Side-chain substitutions in a nanobody directed at an MmcQ/YjbR family protein

The target is an MmcQ/YjbR family DNA-binding protein from Faecalibaculum rodentium, and the binder is a nanobody (VHH).

Target sequence: MWKKFSNYAVFRHPENGKWFALLMEPTWEELHLPGEGKTEILEVKYPANLKQELGGIPGILPAYHMNRNNWISVLADGSVPEEIIRRVLETSWQLTEK

Starting nanobody: QVQLQESGGGLVQPGGSLRLSCAASGDVSNILLVGWYRQSPGKQRELVATIDDGGDPDHVYSVKGRFTISRENAKNAWYLQMNSLKPEDTGVYYCHALVLRGPESWGQGTQVTVSS

Predicted structure:
């Protein structure tokens, strides 16, 4: 959790400045999900044709403010296993390289 | 804070074109992403297109090939060129900005009506 970036944290490639991940604090209502208050999500590029490998994993959500065909949201509240977090970040990194 | 103001909506015949504009003021240097959304009667607001701070556009499938999001850095302005308009494109169009270290911003919306 990046508390020093209270609303967002952006992770960028050094060579081209493209961001490959965005950490956000939406409410459960903003995500159109049951729950009260805010949660944390990691927004990453993950095309629809690759999403099948993530099927059934709790905490993988439709993209927030991004095209759902090209992006996903991942709960960053500790509920998603670290290996899945690494996998989605690595995938997004590779897809956003020039 | 970032303030957004939309313009360019109106009434147009099917097959026609409109260009929506979104002008940003305030602390605009922290805008990460601008998006256009629309809300049709009786439906939830839905994303139409985004453009990030690197200038990379992304369009949802239903408008790809017909709509083009763009930006003009010198004016802190973003545009949605809408061609080949259909009645189902009718709705209120909203400009949205994701802002680093600040609240997100929405414009007030501009009405687009495509009527035969």
């Amino acid at each position: 959790m990046w508390k020093k970036f209270s609303n967002y944290a952006v992770f960028r490639h050094p060579e081209n400045g493209k961001w490959f991940a965005l950490l956000m604090e939406p409410t459960w209502e903003e995500l159109h999900l049951p729950g009260e208050g805010k949660t944390e999500i990691l927004e990453v590029k993950y095309p629809a044709n690759l999403k099948q490998e993530l099927g059934g994993i709790p905490g993988i959500l439709p993209a927030y403010h991004m095209n759902r065909n090209n992006w996903i949201s991942v709960l960053a509240d500790g509920s998603v296993p670290e290996e899945i977090i690494r996998r989605v970040l690595e995938t997004s990194w590779q897809l956003t390289e020039k | 804070q970032v303030q957004l103001q939309e313009s360019g909506g109106g009434l147009v015949q099917p097959g026609g074109s409109l260009r929506l504009s979104c002008a940003a003021s305030g602390d605009v240097s922290n805008i990460l992403l601008v998006g256009w959304y629309r809300q049709s009667p009786g439906k939830q607001r839905e994303l139409v297109a985004t453009i990030d701070d690197g200038g990379d556009p992304d369009h949802v499938y239903s408008v790809k090939g017909r709509f083009t999001i763009s930006r003009e850095n010198a004016k802190n302005a973003w545009y949605l060129q809408m061609n080949s308009l259909k009645p189902e494109d009718t709705g209120v169009y909203y400009c949205h900005a994701l802002v680093l270290r600040g609240p997100e911003s929405w414009g007030q919306g501009t009405q687009v009506t495509v009527s035969s």

The site consists largely of loops and presents aromatic residues (Tyr8, Trp19), basic residues (Arg12, Lys18) and a segment spanning His65 to Asn70. Numbering is sequential along each chain and follows no antibody scheme. All structures and judgements of binding here come from computation rather than experiment. Each candidate derives from the best design so far, the parent, and its substitutions are carried forward only if it becomes the new parent.

(1) Binder glycine 102, a CDR3 residue without a stable target contact, is changed to serine. The binder is predicted to hold the target more firmly, and this candidate becomes the parent. Ser102 only grazes target Phe5 and Asn7, so the benefit may come from reduced loop flexibility.

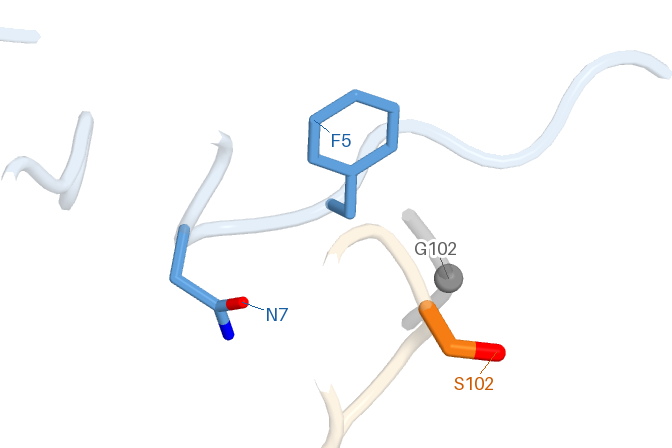
Glycine 102 to serine, with the old side chain gray, the new one orange, and target Phe5 and Asn7 blue. These views use one predicted model apiece and draw its polar contacts as dashes; only those that persist from model to model count as bonds in the text.

(2) Leucine 100 to lysine is paired with serine 102 to methionine. Leu100 rests against target Tyr8, Ala9 and Val10, while Ser102 grazes Phe5 and Asn7. The modelled association seems to hold, and the parent stays. Both new residues brush Tyr8, and fresh packing of binder Leu32 and Leu33 against target Trp19 may offset the lost contacts.

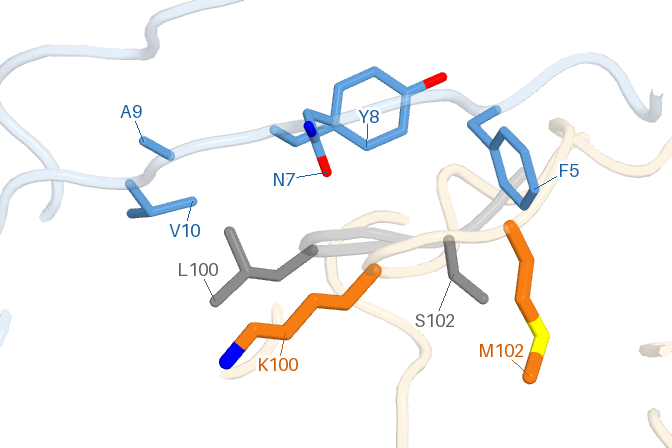
Leucine 100 to lysine and serine 102 to methionine, with target Tyr8, Ala9 and Val10.

(3) Leucine 98 to glycine and proline 103 to leucine alter CDR3. Leu98 lightly contacts target Asn7, Leu22, Met24 and His65, and Pro103 skims Phe5. The binder is expected to bind far less tightly. No reliable bound arrangement emerges; either substitution could disturb the loop's shape.

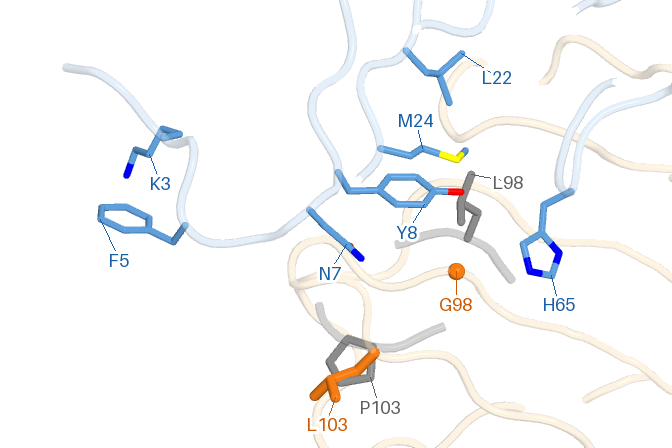
Leucine 98 to glycine and proline 103 to leucine, with target Phe5, Met24 and His65.

(4) Leucine 32 to glutamate replaces a CDR1 residue loosely touching target Asn7, Val10, Arg12, Trp19 and Leu22. The binder is predicted to hold the target much less firmly. Glu32 hydrogen-bonds to Tyr8 and lies against Trp19, but binder Asp56 loses its salt bridge to target Lys18. A charge is probably costly on this largely nonpolar patch.

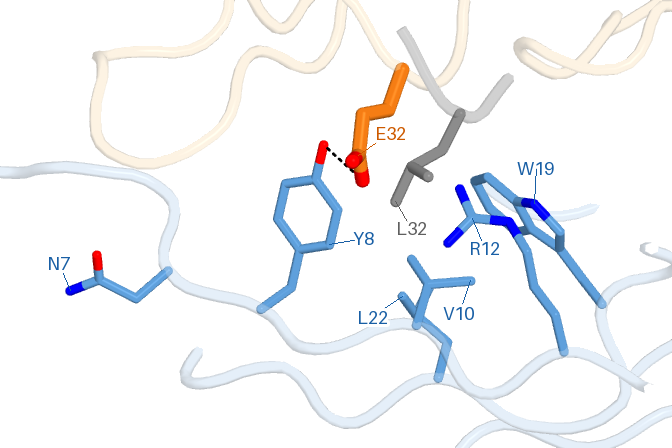
Leucine 32 to glutamate, with target Tyr8, Val10 and Trp19.

(5) Leucine 32 to isoleucine alters the same loose contact. The computed association seems unchanged, and the parent is kept. Ile32 fits against target Val10 and Leu22, suggesting that the patch accepts either aliphatic shape.

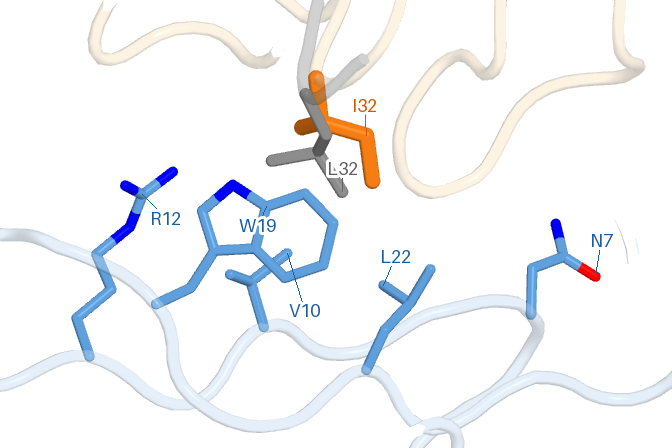
Leucine 32 to isoleucine, with target Val10 and Leu22.

(6) Leucine 33 to methionine and histidine 96 to leucine replace residues lying against target Met66 and His65, respectively. The binder is expected to bind about as tightly, so neither is retained. Both contacts persist and Met33 also reaches target Trp19, consistent with tolerance for side chains of similar bulk.

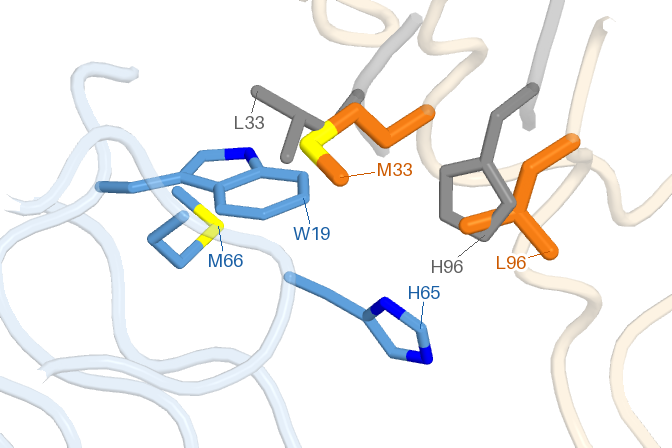
Leucine 33 to methionine and histidine 96 to leucine, with target Trp19, His65 and Met66.

(7) Glutamate 104 to aspartate shortens a CDR3 side chain that hydrogen-bonds to target His65. The binder is predicted to hold the target about as firmly, leaving the parent in place. Asp104 keeps the bond, so either carboxylate apparently has enough reach.

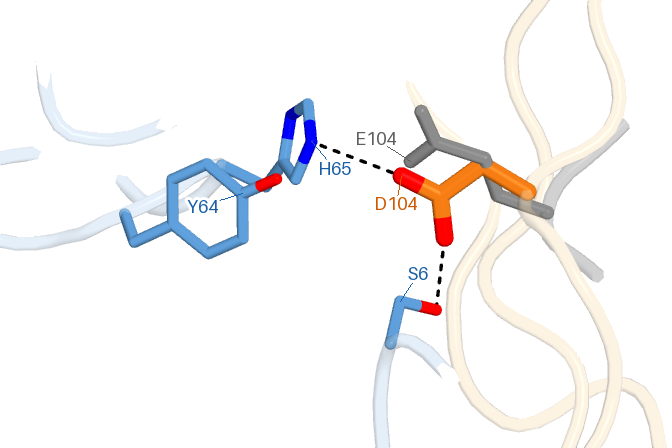
Glutamate 104 to aspartate, with target Tyr64 and His65.

(8) Leucine 32 to glutamine changes the residue that skims the target patch around Val10 and Trp19. The modelled association seems to deteriorate. Gln32 meets Tyr8 and Trp19 and hydrogen-bonds to Arg12, but this may not repay the cost of removing water from its amide.

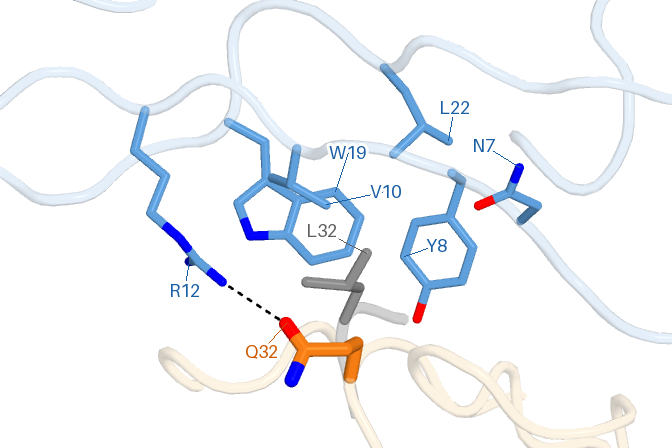
Leucine 32 to glutamine, with target Tyr8, Arg12 and Trp19.

(9) Leucine 32 to arginine accompanies aspartate 53 to serine. Leu32 borders the same patch, and Asp53 in CDR2 forms a salt bridge with target Arg12. The binder is expected to bind far less tightly. The complex cannot be modelled with confidence; losing the bridge and adding positive charge near Arg12 are both plausible causes.

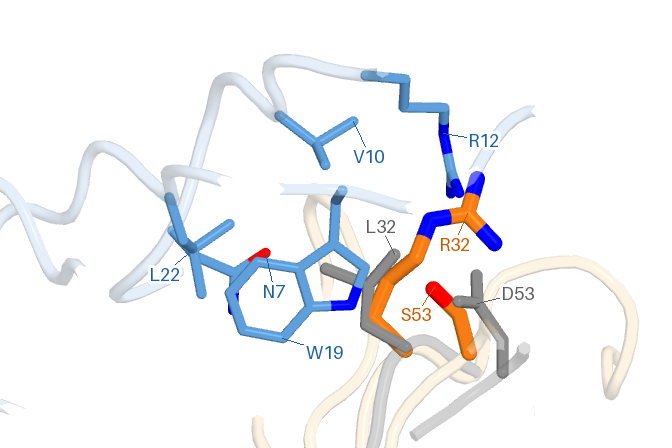
Leucine 32 to arginine and aspartate 53 to serine, overlaid on the parent's pose, with target Arg12 and Trp19.

(10) Glycine 54 to asparagine is combined with leucine 100 to arginine. Gly54 has no lasting contact, whereas Leu100 lies against target Tyr8, Ala9 and Val10. The binder is predicted to hold the target more firmly, and both substitutions enter the parent. Asn54 hydrogen-bonds to the backbone of target Gly17, Arg100 finds no steady partner, and binder Leu32 and Leu33 settle against target Trp19. The new bond and packing may explain the gain, although neither substitution is tested alone.

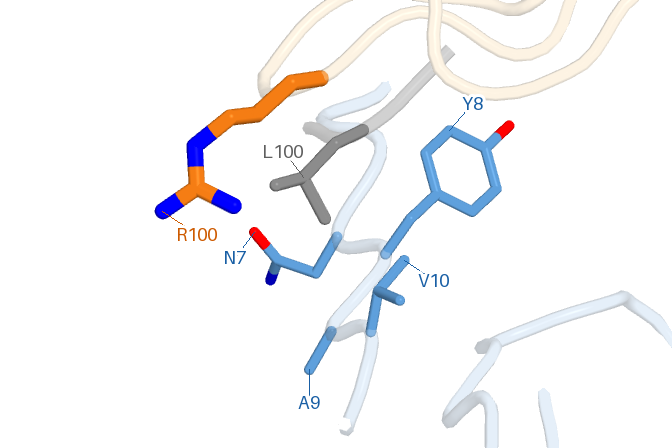
Leucine 100 to arginine, with target Tyr8, Ala9 and Val10.

(11) Valine 99 to alanine trims a residue in marginal contact with target Tyr8. The computed association seems to hold, and the parent stays. Ala99 touches Tyr8 just as lightly, suggesting that the extra methyl groups contribute little.

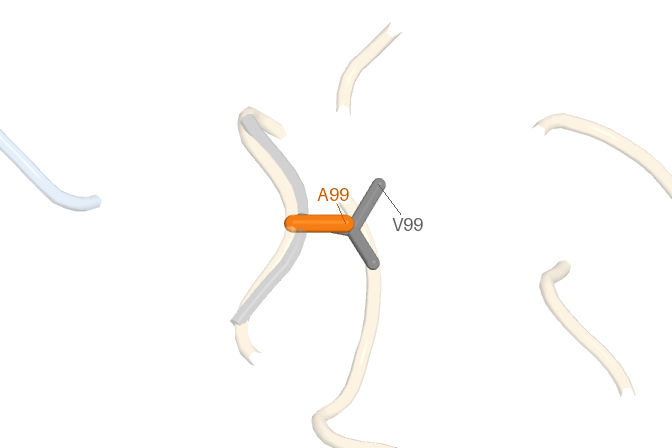
Valine 99 to alanine, with no target residue near enough to draw.

(12) Glycine 55 to aspartate adds a charge at a CDR2 position lacking stable target contact. The binder is expected to bind more tightly, and this candidate becomes the parent. Asp55 gains no partner, but neighbouring Asn54 now also bonds to the backbone of target Asn16 and nestles against Gly17. The effect may therefore be indirect, through loop conformation.

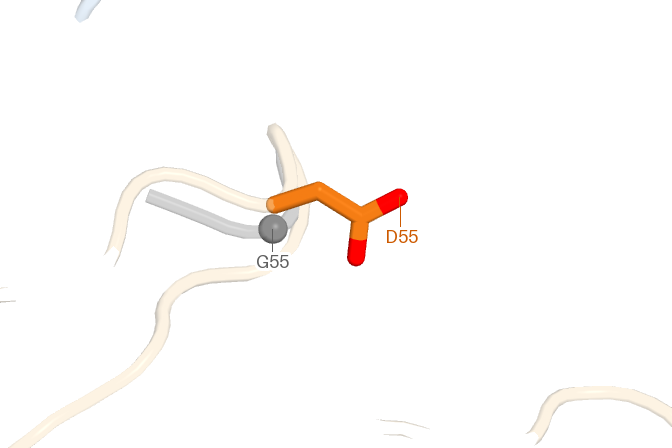
Glycine 55 to aspartate, with no target residue close enough to show.

(13) Aspartate 58 to tyrosine is paired with serine 102 to lysine. Asp58 hydrogen-bonds to target Asn67 and Asn70, while Ser102 now brushes Phe5, Ser6 and Tyr8. The modelled association seems to deteriorate sharply. No dependable pose results; a bulky ring may disrupt the asparagine bonds, but the lysine could also contribute.

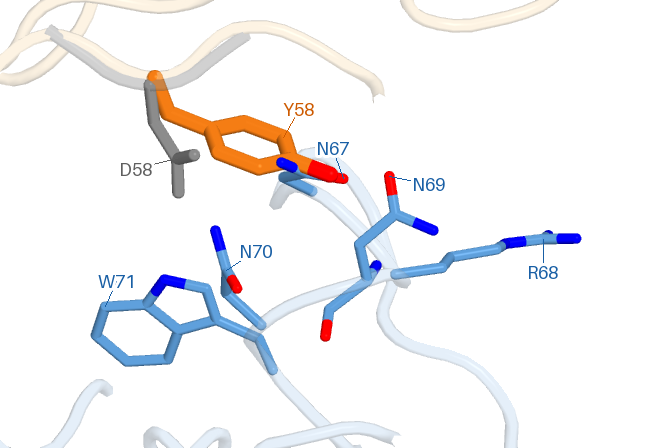
Aspartate 58 to tyrosine, overlaid on the parent's pose, with target Asn67 and Asn70.

(14) Serine 102 to histidine enlarges the residue brushing target Phe5, Ser6 and Tyr8. The binder is expected to bind about as tightly, and serine is kept. His102 only skims Ser6 and Tyr8, as might suit a peripheral position.

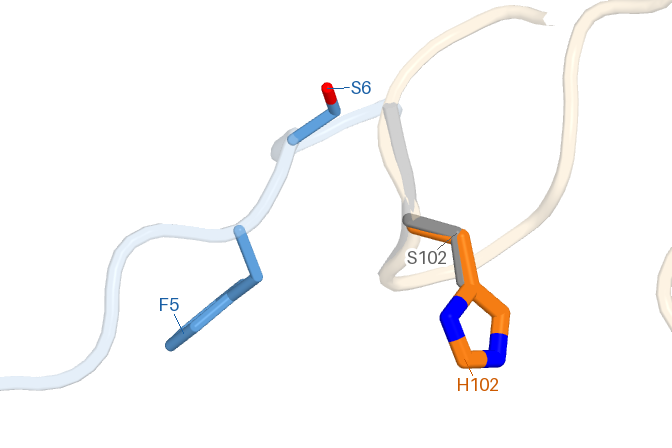
Serine 102 to histidine, with target Phe5 and Ser6.

(15) Aspartate 53 to tryptophan replaces a residue that pairs with target Arg12 and hydrogen-bonds to Trp19. The binder is predicted to hold the target far less firmly. It cannot be placed reliably, probably because the large, neutral indole cannot reproduce the carboxylate's interactions.

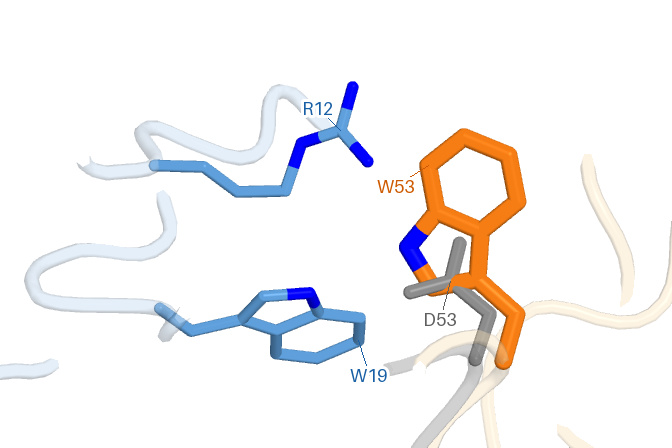
Aspartate 53 to tryptophan, with target Arg12 and Trp19.

(16) Aspartate 53 to methionine accompanies asparagine 54 to alanine. Asp53 engages target Arg12 and Trp19, and Asn54 bonds to the backbone of Asn16 and Gly17. The computed association seems to deteriorate greatly. The bound geometry is uncertain, but the loss of these polar side chains is a likely cause, with their separate shares unknown.

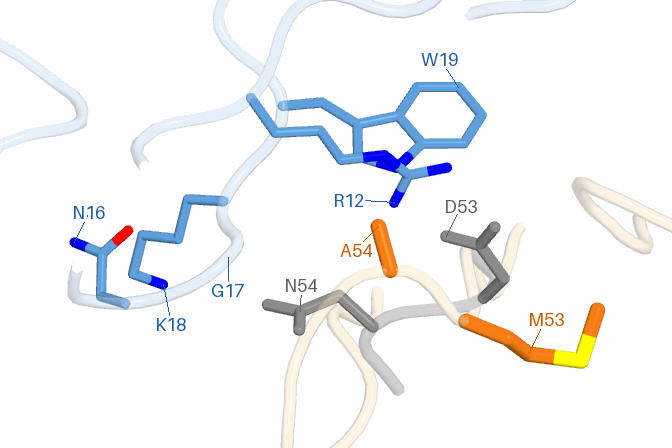
Aspartate 53 to methionine and asparagine 54 to alanine, overlaid on the parent's pose, with target Arg12, Asn16, Gly17 and Trp19.

(17) Leucine 33 to tyrosine alters a CDR1 residue seated against target Trp19 and Met66. The binder is expected to bind much less tightly. Tyr33 keeps that packing and bonds to the backbone of target His65, but binder Asn54 loses its Asn16 bond and Gly17 packing, and Asp56 its bridge to target Lys18. The larger ring may displace CDR2.

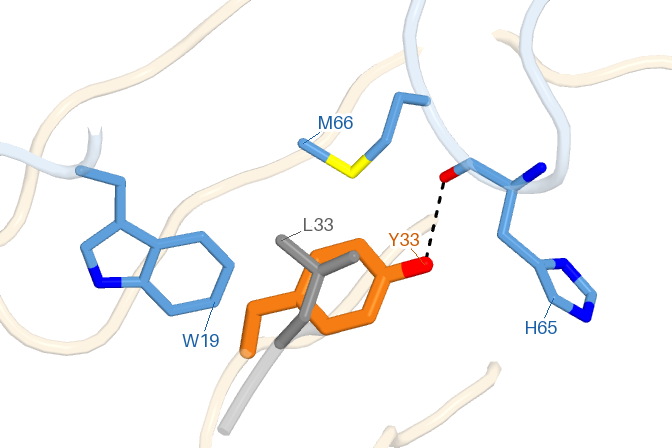
Leucine 33 to tyrosine, with target Trp19, His65 and Met66.

The best design is candidate 12, which is predicted to bind far better than the starting nanobody. It carries glycine 54 to asparagine, glycine 55 to aspartate, leucine 100 to arginine and glycine 102 to serine.

Final sequence: QVQLQESGGGLVQPGGSLRLSCAASGDVSNILLVGWYRQSPGKQRELVATIDDNDDPDHVYSVKGRFTISRENAKNAWYLQMNSLKPEDTGVYYCHALVRRSPESWGQGTQVTVSS

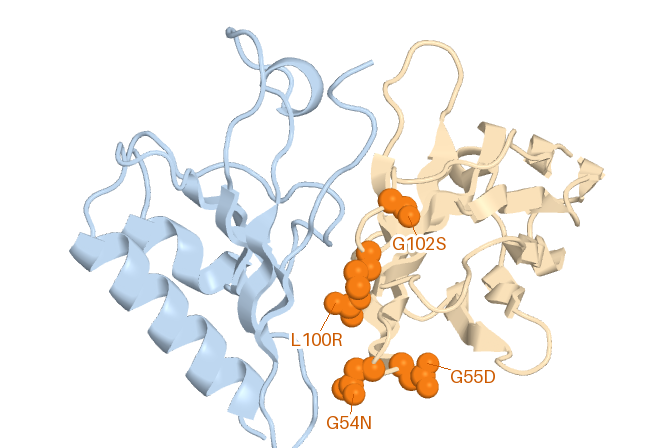
The final complex, with the target pale blue, the binder pale orange and the side chains that differ from the start as orange spheres.

The predictions favor a polar, acidic CDR2: binder Asp53 against target Arg12, Asp56 against Lys18, Asp58 against Asn67 and Asn70, and Asn54 along the Asn16–Gly17 backbone, with Asp55 beside it. In CDR1 they favor medium-sized hydrophobic residues, with leucine or isoleucine at 32 near target Val10 and leucine or perhaps methionine at 33 against Trp19 and Met66. Target His65 is met by binder Tyr37, His96 and either acidic residue at 104. Binder positions 99, 100 and 102 appear more permissive, although serine is preferred to glycine at 102.

The predictions disfavor polar or charged residues at binder position 32, tyrosine at 33 and replacement of Asp53. Changes to Asp58, Leu98 and Pro103 also warrant caution, though that evidence comes only from paired substitutions. An added hydrogen bond appears to offer no net benefit when it comes at the expense of the CDR2 contacts.